A phenylalanine on a helix of the target, the bacterial endoribonuclease YoeB, sits where CDR1 and CDR3 of a 122-residue nanobody meet. All structures here are predictions, and every change in binding is a computer model's estimate, not a measurement.

Target sequence: MPKVLLSARAFNDFMYWAHNDRKILDKINALLNDIERNGVMNGIGKPERLKHEEGYSRRINDEHRMIYKMKGDVIAVKSCKGHYEDK

Starting nanobody: QVQLQESGGGLVQAGGSLRLSCAASGSTSRIASMGWYRQAPGKEREFVATIISSGKIYYADSVKGRFTISRDNAKNTVYLQMNSLKPEDTAVYYCAVAVAVEDDEDEFLLYWGQGTQVTVSS

Co-folded model of the target and the binder:
């Protein structure tokens, strides 16, 4: 199991998915496990480095992305609902 | 830090019941959610149920009506009462606890238990 830190936004996004679409929540957990196994730039969900800030993205589906960074071996999730627009 | 102690798994016939427990100890004053996930052999981990600090409860559709999550706040313990068990419920069940970071209430650290095996025979 990966070590995970959630921002307040990410925690609320998790609860939103727990309420509204548990398959999305399961996909997010698969992405977290994949990051632990394959690192930040390899694996499922079209890994990308953010253009204008520290961090990475993984695609959840056409509409939603998981935005995160690494703090040592901890996956620090910034958000996991909506389409992130790099500033 | 938070330590999690899971118990209550085992072997049961289809139609039977089990009750899982997960006791949290350590820095537990800031628990935001307590819940359960499961992982069957060869599959990814899936959501089962969670209860948040407000008392709101969420279930996966596959367990709704059969499983009941509850929390004893005095003991910082979450329970999963599993009734009408089916062979497809066979999995390792993991306790998951989100704890607000002490000096930063805008962040939550997710802790996982070691897992407890539930096996439902047909």
């Amino acid at each position: 199991m990966p070590k995970v830190l959630l921002s307040a936004r990410a925690f609320n996004d998790f609860m939103y998915w727990a309420h509204n679409d548990r398959k999305i929540l399961d996909k997010i957990n698969a992405l977290l496990n994949d990051i632990e196994r394959n690192g930040v730039m390899n694996g499922i969900g079209k890994p990308e480095r953010l253009k204008h800030e520290e961090g990475y993205s993984r695609r959840i589906n056409d509409e939603h992305r998981m935005i995160y960074k690494m703090k040592g071996d901890v996956i620090a999730v910034k958000s996991c609902k909506g389409h992130y627009e790099d500033k | 830090q938070v330590q999690l102690q899971e118990s209550g798994g085992g072997l049961v016939q289809a139609g039977g019941s089990l009750r899982l427990s997960c006791a949290a100890s350590g820095s537990t004053s800031r628990i935001a959610s307590m819940g359960w996930y499961r992982q069957a052999p060869g599959k990814e981990r899936e959501f089962v149920a969670t209860i948040i600090s407000s008392g709101k409860i969420y279930y996966a559709d596959s367990v709704k009506g059969r499983f009941t999550i509850s929390r004893d706040n005095a003991k910082n313990t979450v329970y999963l009462q599993m009734n009408s068990l089916k062979p497809e419920d066979t999995a390792v069940y993991y306790c998951a606890v989100a704890v607000a970071v002490e000096d930063d209430e805008d962040e939550f650290l997710l802790y996982w238990g070691q897992g407890t095996q539930v096996t439902v025979s047909s």

Residues are numbered sequentially along each chain, not by an antibody scheme, and all edits are to the binder. The target's phenylalanine, F11, initially contacts binder A32, S33, A98 and F108. CDR3 also runs along the target strand containing V4 to L6, while CDR2 and the framework cover the helical surface from target M15 to D26.

## Design 1

Y59->Q + D106->W is predicted to bind worse than the starting nanobody. Originally, Y59 in CDR2 makes a backbone hydrogen bond with target R22, and D106 in CDR3 pairs backbone to backbone with target A8. The variant cannot be placed reliably, so its contacts are unknown and neither edit can be singled out.

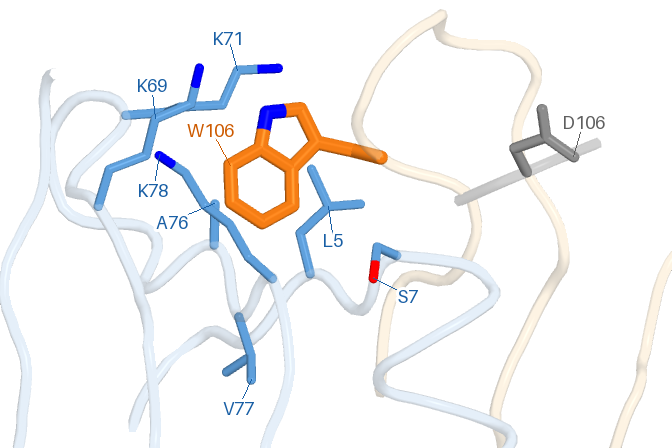
D106->W, overlaid on the earlier pose near target L5, S7 and K71, with the old side chain gray, the new one orange and target residues blue. In every panel, a dashed line is a polar contact in that particular model; the text follows the consensus of the predictions, so the two can differ.

## Design 2

F108->L + L109->V also comes out behind the start in the prediction. F108 lies against target A8 and F11 and bonds to the backbone of target L6, while L109 covers target L5. Both replacements are smaller and may leave this nonpolar surface underfilled, although no dependable pose is available to check.

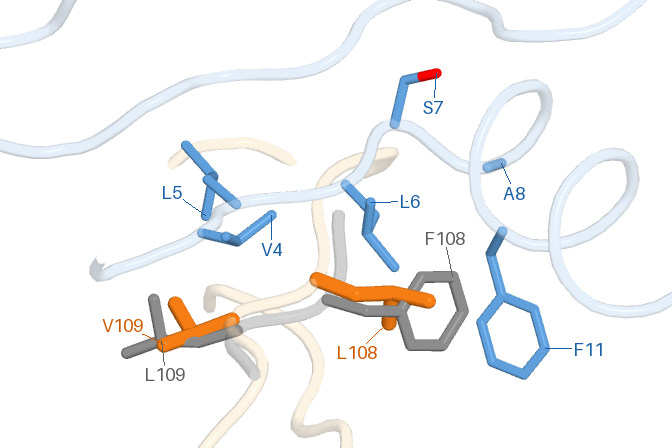
F108->L + L109->V beside target V4 to A8 and F11.

## Design 3

L110->F is predicted to diminish binding relative to the start. L110 in CDR3 meets target V4 through both a backbone hydrogen bond and side-chain packing. With phenylalanine, the binding geometry becomes uncertain; a broad, rigid ring may fit here less easily than a flexible chain. The start remains the best design so far.

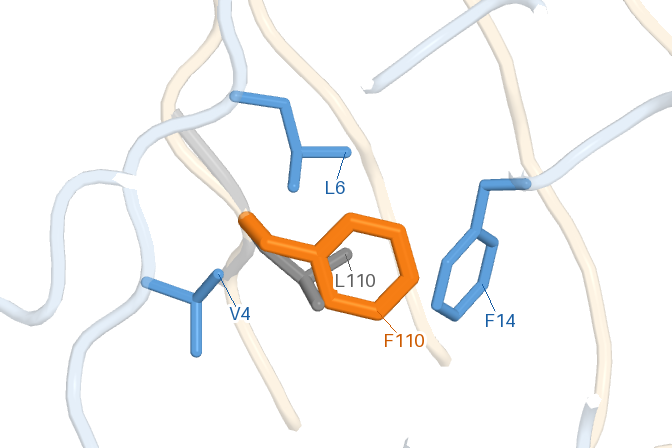
L110->F with target V4, L6 and F14.

## Design 4

A98->H + D106->T is predicted to boost binding and becomes the best design so far. In CDR3, A98 touches only target F11, whereas the larger H98 ring reaches F14 as well. T106 retains the backbone bond to target A8. The gain comes despite binder E46 now lying near the like-charged target D26. Fuller aromatic packing is a plausible cause, but the two edits are not tested separately.

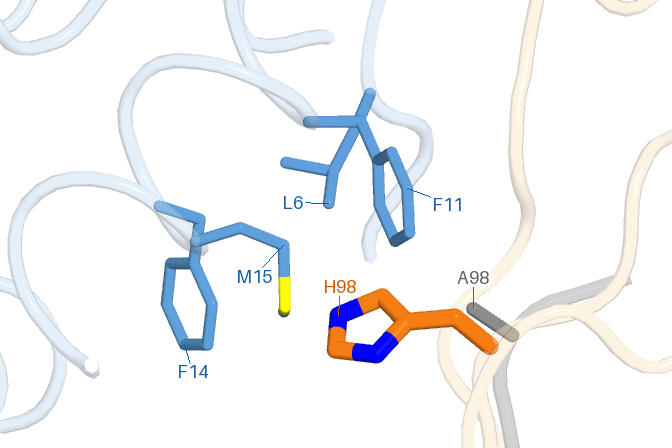
A98->H among target L6, F11, F14 and M15.

## Design 5

F108->W + L110->E is far inferior to design 4 by the score. The replaced residues bond to the backbones of target L6 and V4 and cover its A8, F11 and V4 side chains. No trustworthy pose emerges. Tryptophan may crowd the space beside target F11, and glutamate may pay a penalty for bringing a short, charged side chain against V4.

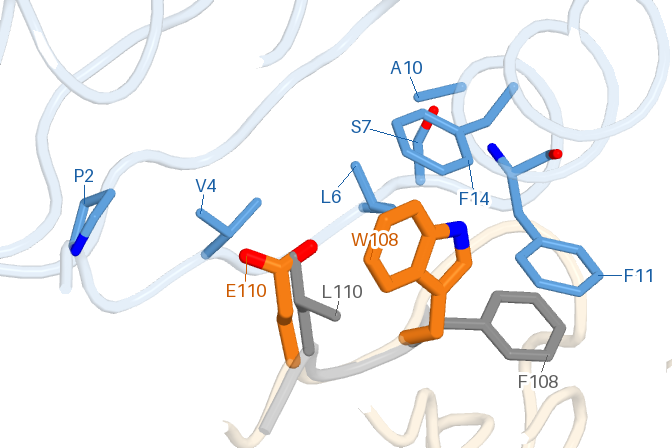
F108->W + L110->E, overlaid on the earlier pose near target V4, L6, F11 and F14.

## Design 6

H98->F + V101->P + T106->D is predicted to bind far worse than design 4. Beforehand, H98 rests on target F11 and F14, V101 grazes target L5, and T106 bonds to target A8. The new arrangement is unresolved. Aspartate 106 makes that same bond in the start, so a larger ring at 98 or a proline constraining CDR3 seems a likelier source of so large a loss.

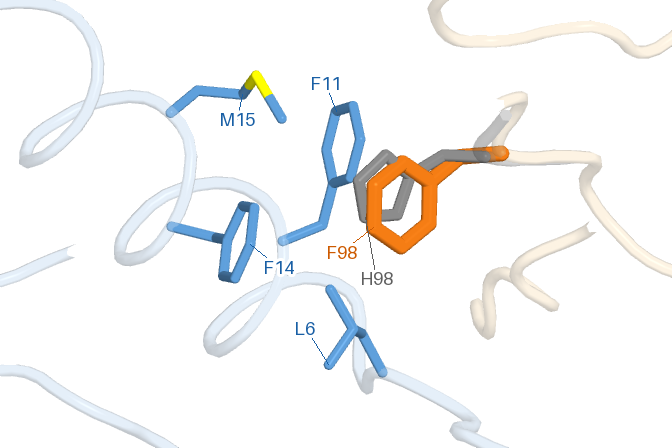
H98->F near target L6, F11, F14 and M15.

## Design 7

E107->L + F108->Y falls far behind design 4 in the prediction. The edits remove a negative charge from the residue lying on target L5 and add a hydroxyl to the ring against target A8 and F11. The model finds no convincing placement, and this pair alone cannot show which change matters.

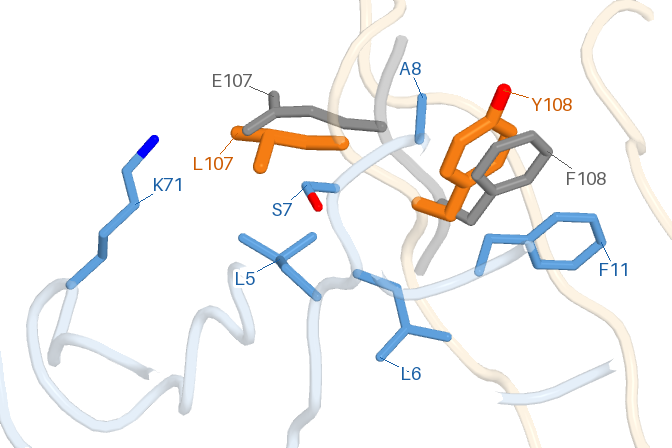
E107->L + F108->Y with target L5 to A8, F11 and K71.

## Design 8

I57->T + F108->Y is predicted to be harmless, about level with design 4, and is not carried forward. Position 57 in CDR2 has no stable target contact in either form. Y108 preserves the backbone bond to target L6 and the packing on A8 and F11. Tyrosine therefore appears tolerated, which points to E107->L as the likelier problem in design 7.

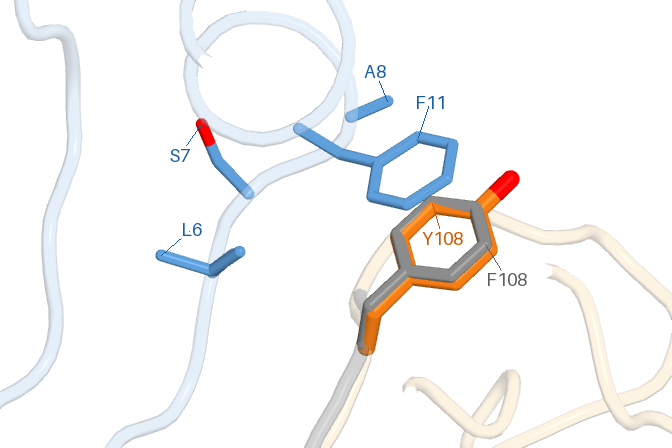
F108->Y against target L6, S7, A8 and F11.

## Design 9

I52->L + I57->K is superior to design 4 by the score and becomes the best design so far. In design 4, I52 in CDR2 only brushes target M15, whereas L52 sits firmly against it. Leucine branches farther from the backbone, which may suit the reach to this methionine. K57 makes no lasting contact, though an indirect contribution cannot be excluded.

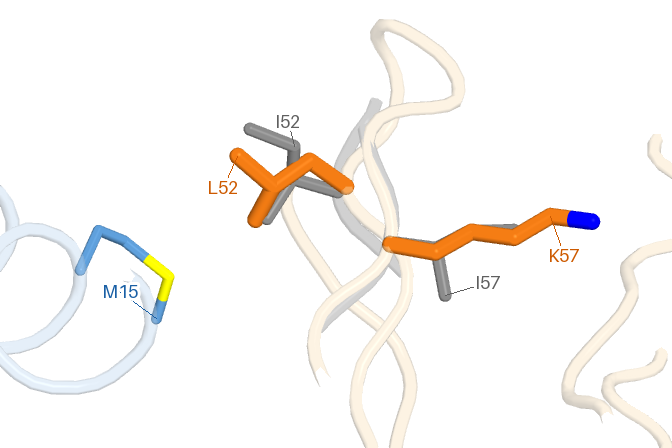
I52->L + I57->K with target M15.

## Design 10

Y58->I + T106->M is predicted to be harmful relative to design 9. I58 in CDR2 still touches target A18 and H19, and M106 keeps the backbone bond to target A8. Framework residue F47 even adds a contact with target A18. The contacts do not explain the decline, and either edit could be responsible.

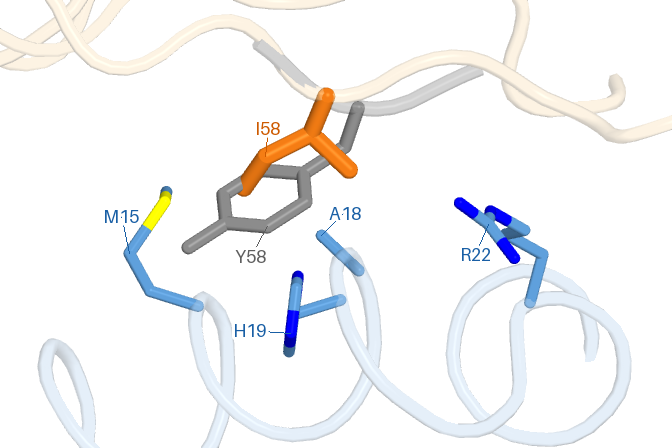
Y58->I beside target M15, A18, H19 and R22.

## Design 11

K56->S + E102->D + D103->E comes out ahead of design 9 in the prediction, and all three edits are carried forward. K56 in CDR2 only skims target H19, and S56 makes no persistent contact. The two acidic CDR3 positions have no consistent partner before or after. No new contact accounts for the gain, so any effect is probably indirect.

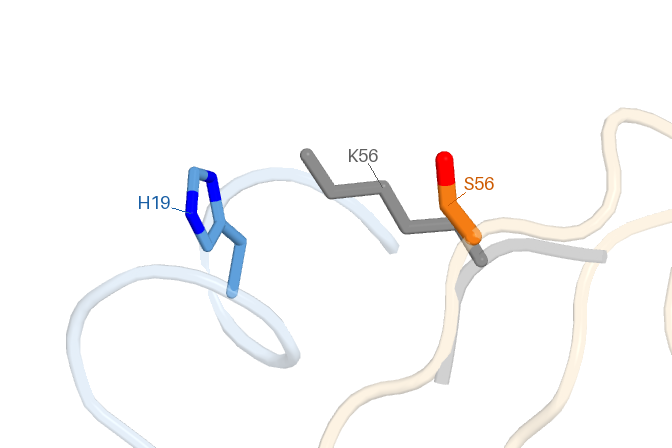
K56->S near target H19.

## Design 12

E107->T is predicted to diminish binding sharply compared with design 11. Threonine still contacts target L5, so that contact alone is not enough. Both replacements tried here, leucine and threonine, remove the carboxylate. The negative charge may be what matters, perhaps through attraction to the nearby target K71.

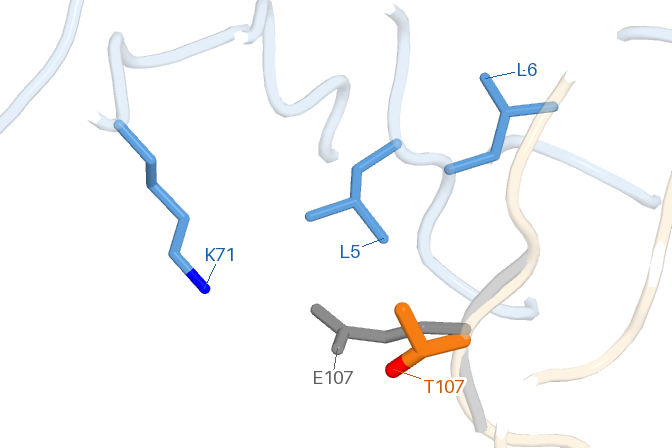
E107->T with target L5, L6 and K71.

## Design 13

L110->R is predicted to bind better than design 11 and becomes the best design so far. Arginine keeps both the backbone bond and the packing with target V4, and adds a hydrogen bond to target N29. Its flexible hydrocarbon stem can plausibly stand in for leucine while its tip reaches a polar partner, a combination that phenylalanine lacks and the shorter glutamate may not achieve.

Other contacts shift too. Binder S33 regains target F11, and binder Y37 moves from target N29 to L25. Binder E44 loses its salt bridge to target R37, and binder Y94 leaves target M1.

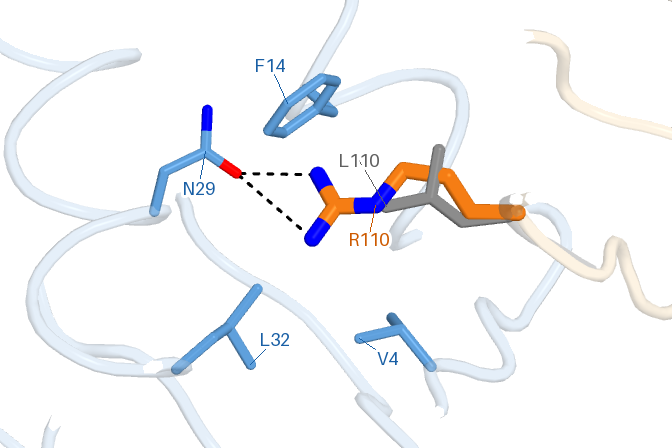
L110->R among target V4, F14, N29 and L32.

## Design 14

Y58->S + Y59->D + F108->V is far inferior to design 13 by the score. The edits remove three aromatic rings: Y58 on target A18 and H19, Y59 in marginal contact with target R22, and F108 on target A8 and F11. The resulting pose is too uncertain to interpret. A small residue at 108 recalls design 2, but the edits are confounded.

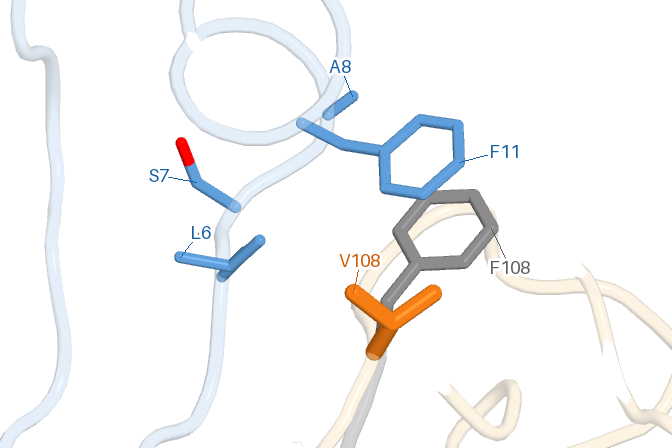
F108->V beside target L6, S7, A8 and F11.

## Design 15

Y58->S alone leaves predicted binding about level with design 13 and is not kept. Serine replaces the packing on target A18 with a hydrogen bond to its backbone and still touches H19. Binder L52 and S56 also engage target H19, and binder S33 reaches target M15, while the packing of binder Y37 on target L25 and binder R110 on target V4 is lost. These changes seem to balance, suggesting that the loss in design 14 involves Y59->D, F108->V or both.

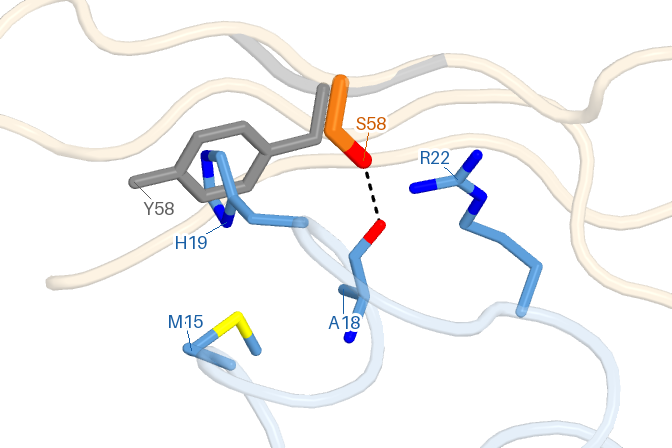
Y58->S with target M15, A18, H19 and R22.

## Design 16

T106->S + L109->I + R110->P is predicted to bind far worse than design 13. S106 and I109 preserve the contacts with target A8 and L5. P110 still touches target V4 but loses the hydrogen bonds to the V4 backbone and to N29, and binder S33 leaves target F11. Proline has no backbone NH to donate, making it the likeliest cause, although it is not tested alone.

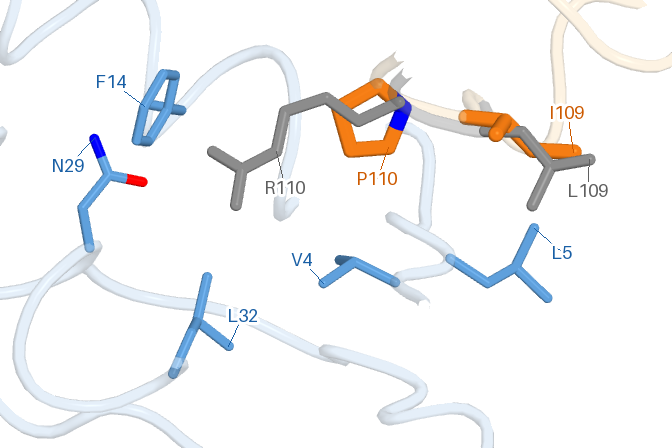
L109->I + R110->P near target V4, L5, F14, N29 and L32.

## The final design and what the site favors

Design 13 is the best overall, with a confidently modelled interface and far better predicted binding than the start. It carries I52->L + K56->S + I57->K + A98->H + E102->D + D103->E + D106->T + L110->R.

Final nanobody: QVQLQESGGGLVQAGGSLRLSCAASGSTSRIASMGWYRQAPGKEREFVATILSSGSKYYADSVKGRFTISRDNAKNTVYLQMNSLKPEDTAVYYCAVHVAVDEDETEFLRYWGQGTQVTVSS

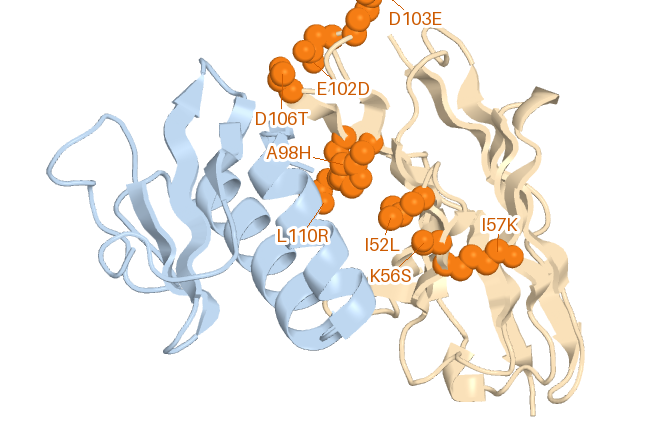
The final complex, with the target pale blue, the binder pale orange and side chains that differ from the start as orange spheres.

The predictions favor a CDR3 whose residues 106, 108 and 110 pair with the backbone of target A8, L6 and V4. Along this stretch they favor phenylalanine or tyrosine at 108 against target F11, leucine at 109 on L5, and arginine at 110 spanning V4 and N29. Glutamate is preferred at 107, where it forms a salt bridge with target K71 in the final model.

On the helical face, the favored designs place histidine 98 against target F11 and F14 and leucine 52 against M15, though both arrive alongside other edits. Position 58 accepts tyrosine or serine. Framework F47 on target A18, R22 and L25, the salt bridge from binder D61 to target R22, and binder R45 and W112 on target M1 complete the interface but are never varied.

The clearest changes to avoid are threonine at 107 and phenylalanine at 110. On evidence from combined edits only, the predictions also disfavor leucine at 107, proline or glutamate at 110, and leucine, valine or tryptophan at 108.